The starting design is a helical minibinder modelled against an antirestriction protein from Aureimonas.

Starting design: MKTFEEKLDEEAFKFIRQAVRVAAKNPGDDEGIEEKLEELFESFMEEVKEIAKSNGRNNFEEYKSMYEKFFPYLLDKLLYN

Target: MTQAAALHHPRTALVVPDDRRLEFLPALFGPEGTWKGESAIYHVMRTLCADYRGAYWTFYELDGKPLYMGVQSDKVIPIGWPHNGYEGTASRDAACIIANLLVFSNLSFDDRTDRMAEVFHRLREFASEHREANTIFRAID

Backbone model:
């Protein structure tokens, strides 16, 4: 174990409790952009995951800030992204991280604030410590 | 110093928290909840107007339009969640 590895631990995103769920998406996408942001996630998930049938979302935060919408599942599923031709497999959690990154990146183009760019960078940094980081970064390339 | 957008966010989250509290205090009274939320939304929009005015902004109508789309979304989530 290197000196750097002994000083750094992968951070664990925290699940947003039920009594704060209605605030999460407005915090993630901005109150004014919430509907479009949520719809974009559903659209990207349907494209990325042929088996997507909807899910009860788990909302994740890190350091008191919204991080991503996901699921607590390591089940491996096939994924594909037509835009870049990527095909592979990922856990359901990693597939959700991929979908969030794709949406945040796309929405940041028209964002009047730095909100989407900031959450993209936070999630990208979090994803760099994920055990499926290589898959995630290849899928969003 | 807070940006214009940060001031709007603060007011928007105040509105969201008030709406959640109204729904929690009035279970099963969908009409009453909707009426109270309409009043809260009107108050929120007056605050947005004042924030825009005090910050010299001429794009109030863009934000008004976006929040007017957000309100029925929030109402649906509160009543049909």

The binder docks through helices 1 and 3. Its A12, F13, I16 and F70 gather around target P26 and P31, while Y73, K77 and L78 cover target L22, T34, W35 and E38. Binder D9, R17, E62 and K77 form salt bridges with target R115, E23, R112 and E38, respectively. All structures and outcomes here come from computational prediction, not from experiment.

The first variant, Y67S, is predicted to be a far worse binder than the starting design. Y67, in helix 3, lies against target E32, and with serine there the binder has no reliable modelled placement. The short side chain probably cannot replace the broad surface of the ring.

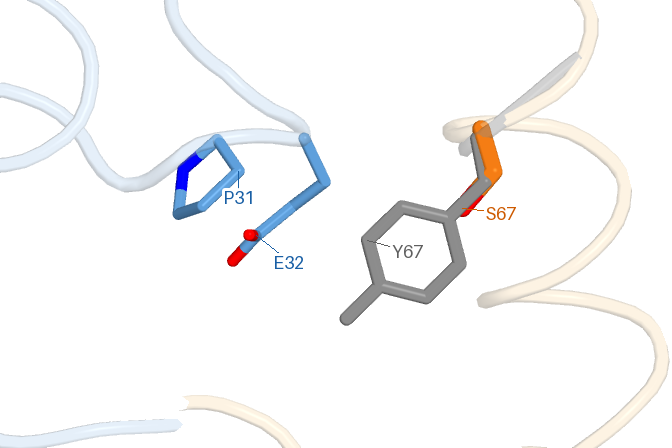
Y67S on the earlier pose near target P31 and E32, with the old side chain gray, the new one orange and target residues blue. In every panel, a dashed line is a polar contact in that particular model; a bond that most other predictions lack is treated as absent in the text.

The predicted affinity of F13H/K77H falls far below that of the starting design. F13 covers target P26, A27 and P31, while K77 rests on target L22 and pairs with E38. The variant's docking is uncertain. Histidine is more polar than phenylalanine and, unlike lysine, mostly uncharged, so either mutation could be responsible.

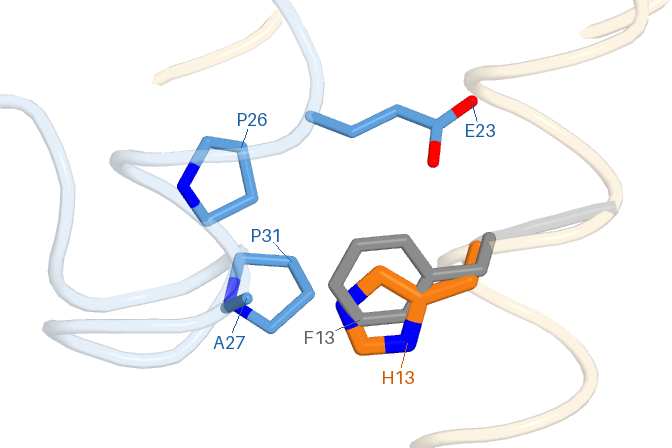
F13H on the earlier pose, with target E23, P26, A27 and P31.

The Y73W variant is predicted to bind the target far better. In helix 3, Y73 contacts target T34 and W35 and hydrogen-bonds to E38. Tryptophan keeps these interactions and also reaches target L22, L25 and P26, while binder L74 gains contact with L22. The larger indole appears to fill a nonpolar patch while still offering a hydrogen-bond donor. Y73W is carried forward.

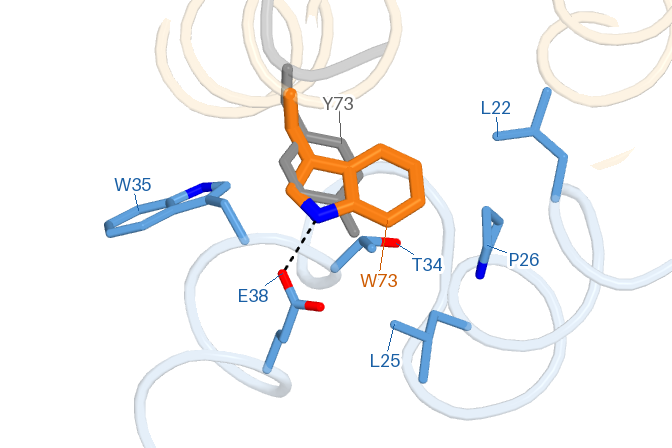
Y73W among target L22, L25, P26, T34, W35 and E38.

E5Y/I16H is probably a much weaker binder than the best design so far. In helix 1, E5 touches target T113 and I16 meets target P26, but the variant finds no dependable docking position. A bulky ring at the edge or a polar group against proline could each be costly.

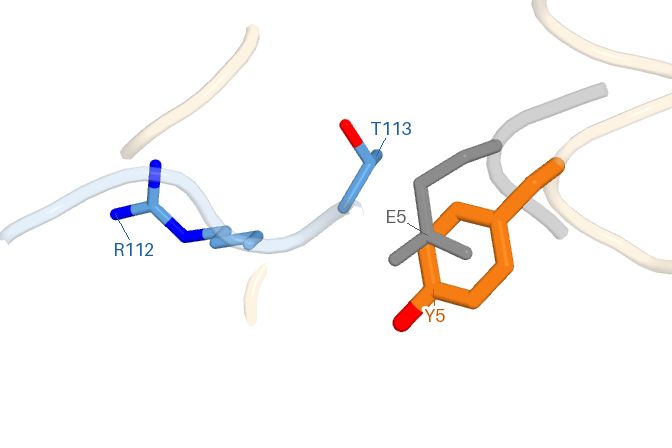
E5Y on the earlier pose, near target R112 and T113.

The predicted affinity of M66G/K69V roughly equals that of the best design so far, and the pair is not kept. In helix 3, glycine gives up most of methionine's contact with target E32, while valine rests on target W35 as lysine did. Binder E62 gains packing against target R112. Either both mutations matter little or their effects cancel.

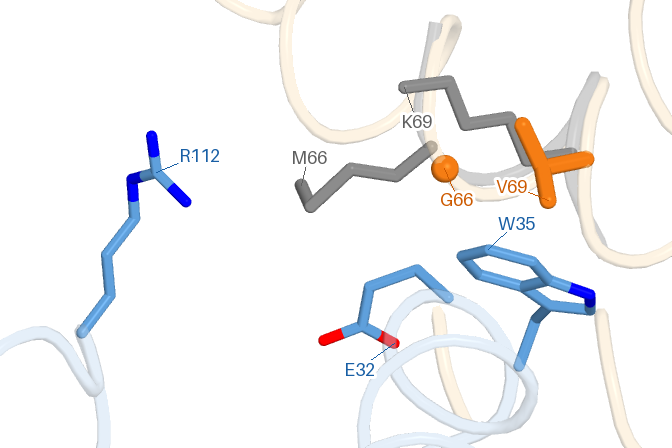
M66G/K69V with target E32, W35 and R112.

The R17Y/K69P variant is expected to bind far worse. In the best design so far, R17 only grazes target E23 and K69 lies on target W35. The variant has no well-defined binding mode. It removes positive charges and puts a proline into helix 3, and this comparison cannot separate the effects.

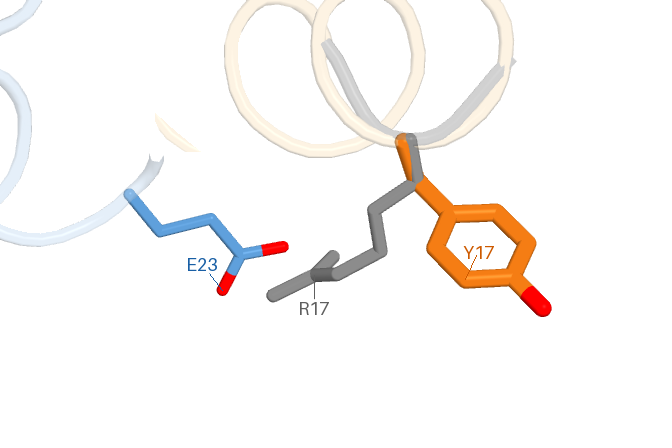
R17Y on the earlier pose, beside target E23.

N26Y/K49R is probably neutral for binding and is not retained. Binder position 26 lies in a loop and position 49 in helix 2. Neither makes lasting contact with the target before or after mutation, consistent with the unchanged outcome.

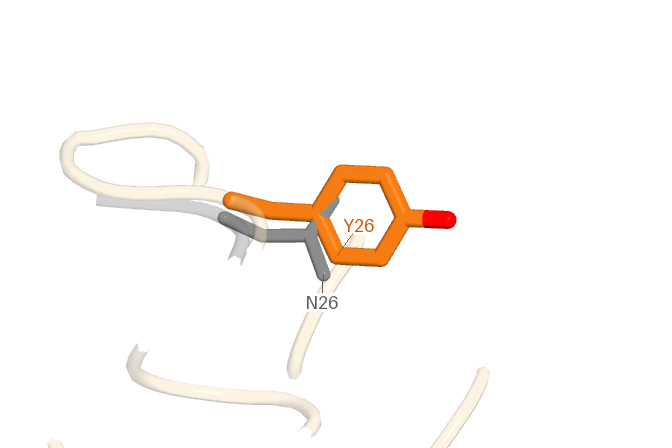
N26Y, with no target residue close enough to draw.

With F13I, predicted affinity trails that of the best design so far by a wide margin. F13 here spans target E23, P26, A27 and P31, whereas isoleucine reaches only E23. Binder I16 picks up target L22, but Y63 and Y67 lose target R112 and E32. Hydrophobicity alone seems insufficient: the flat ring probably suits the proline surface better than a branched chain does.

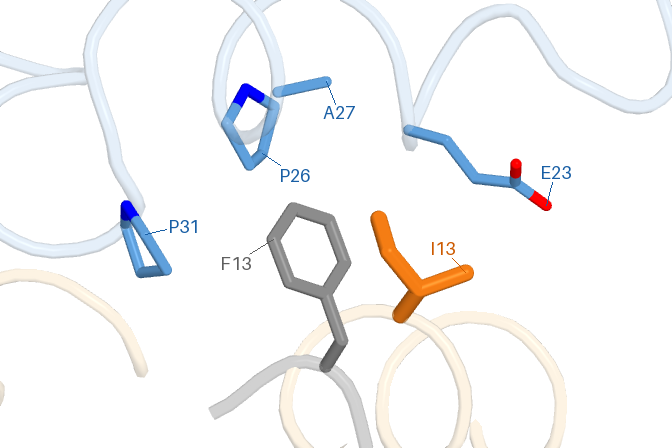
F13I with target E23, P26, A27 and P31.

The W73R variant is predicted to bind much more weakly. It gives up the indole that covers target L22, L25, P26, T34 and W35, and its placement becomes unreliable. Arginine could in principle pair with target E38, but a flexible, charged chain is probably a poor match for the largely nonpolar surroundings.

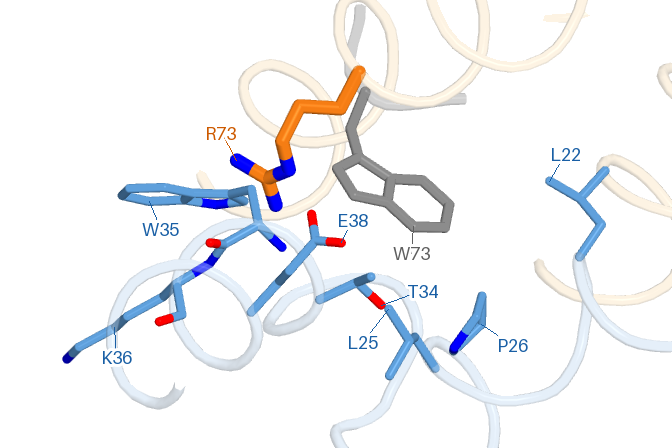
W73R on the earlier pose, with target L22, L25, P26, T34, W35, K36 and E38.

E62K/K69P probably leaves binding about unchanged and is set aside. Position 62 loses its salt bridge to target R112, binder Y63 also leaves R112, and proline at 69 only brushes target W35. Binder I16 gains contact with target L22. The salt bridge thus looks dispensable, and tolerance of proline here points toward R17Y as the problem in R17Y/K69P.

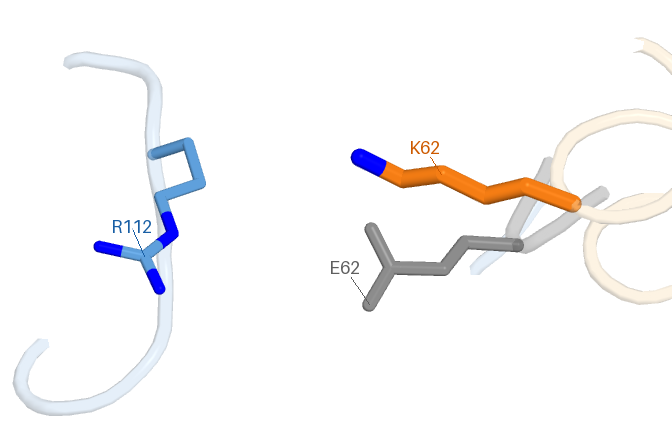
E62K beside target R112.

R17H gives a predicted affinity far below that of the best design so far. R17, in helix 1, makes only marginal contact with target E23, yet the histidine variant cannot be docked with confidence. That contact hardly explains so large a loss, though longer-range attraction to the glutamate may contribute.

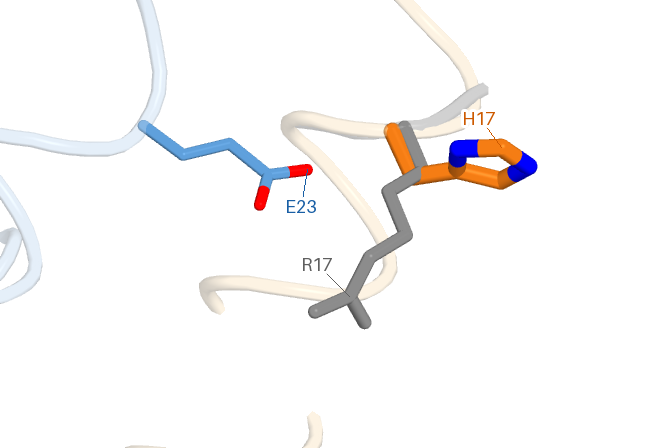
R17H on the earlier pose, near target E23.

The R17Y variant is predicted to bind far worse. Neutral tyrosine replaces the arginine near target E23, and no convincing pose emerges. This mutation alone is enough to account for the R17Y/K69P result. Together with R17H, it suggests a need for arginine's charge or flexible reach.

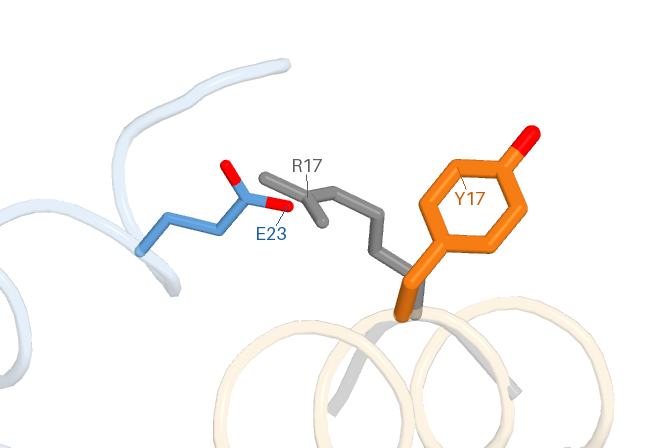
R17Y alone on the earlier pose, near target E23.

F13G/I16V is probably a far poorer binder. Glycine abandons target P26, A27 and P31 and scarcely meets E23, while position 16 moves from target P26 to L22 and E23. Binder E5 and A12 lose target T113 and P31, although M66 gains P31 and K69 pairs with target E32. The binder appears to shift. Loss of the ring is a plausible cause, given F13I, but I16V may contribute.

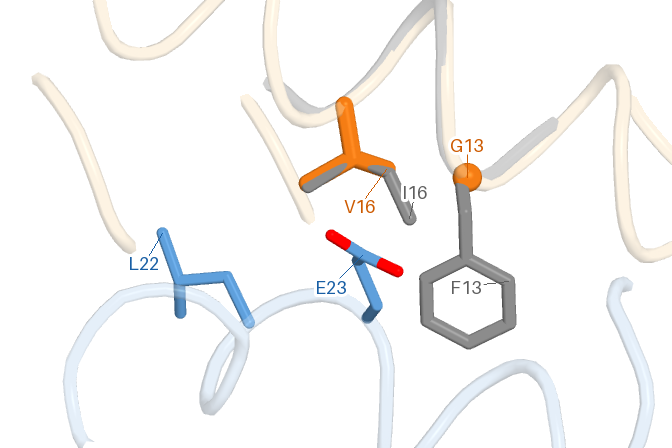
F13G/I16V near target L22 and E23, with the old binder laid onto the new pose.

The predicted affinity of K69V/P72K exceeds that of the best design so far. Valine maintains the contact with target W35, and lysine at 72 lightly touches W35 where proline had no stable contact. These small changes explain little, but removing a proline may regularize helix 3 just before W73. Neither mutation is tested alone, and both are carried forward.

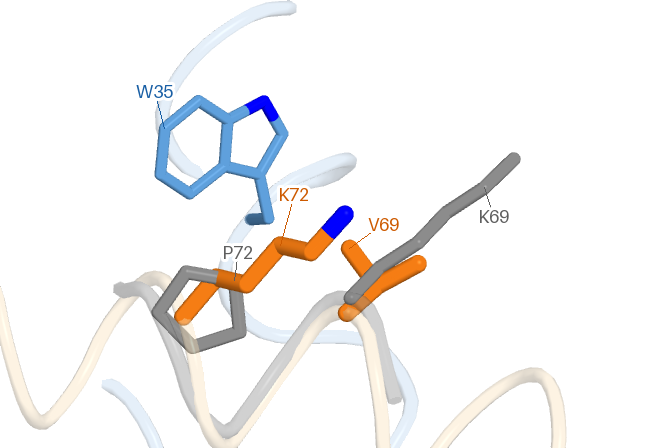
K69V/P72K beside target W35.

The Y63K variant is expected to bind far worse than this new best design. Y63, in helix 3, only skims target R112, but with lysine the docking becomes uncertain. So slight a contact does not explain the loss. Repulsion from R112 or poorer packing within the binder are possible causes.

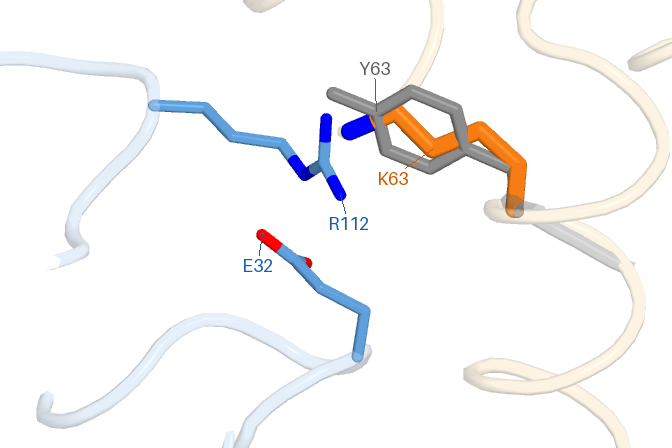
Y63K on the earlier pose, with target E32 and R112.

A24K is probably a neutral change for binding and is not adopted. Neither alanine nor lysine at this helix 1 position engages the target steadily, so the added charge presumably has little to act on.

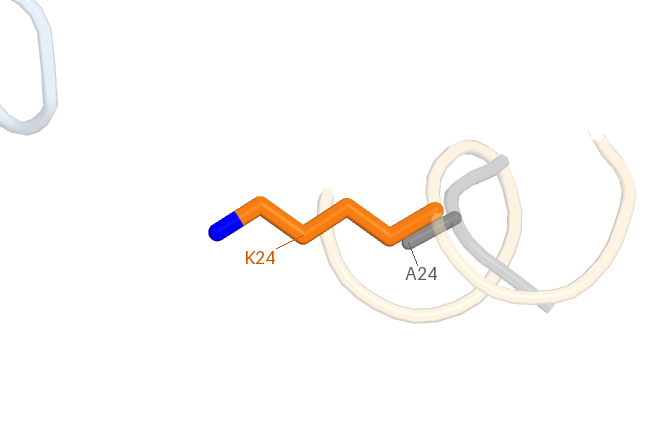
A24K, with no target residue near enough to be shown.

The best design overall carries K69V/P72K/Y73W. Its interface is modelled with confidence, and it is predicted to bind far better than the starting design.

Final design: MKTFEEKLDEEAFKFIRQAVRVAAKNPGDDEGIEEKLEELFESFMEEVKEIAKSNGRNNFEEYKSMYEVFFKWLLDKLLYN

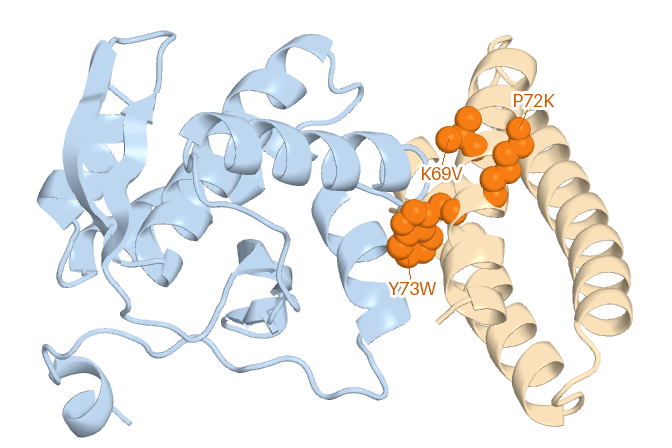
The final complex, with the target pale blue, the binder pale orange and side chains that differ from the start as orange spheres.

For this target, the predictions favor an interface built on aromatic side chains. Binder position 73 does best with tryptophan, which covers the patch from target L22 to W35 and hydrogen-bonds to E38. Position 13 favors phenylalanine over target P26, A27 and P31, and position 67 favors tyrosine against target E32. R17 and Y63 are worth keeping despite their faint contacts, and V69 with K72 is favored as a pair beside target W35. I16, F70, L74, K77 and L78 complete the modelled core, though their individual contributions are not isolated.

The predictions argue against shrinking the rings at binder positions 13 and 67, putting positive charge at 63 or 73, or replacing R17 with histidine or tyrosine. Positions 24, 26, 49, 62, 66 and 69 appear more tolerant in the combinations tried.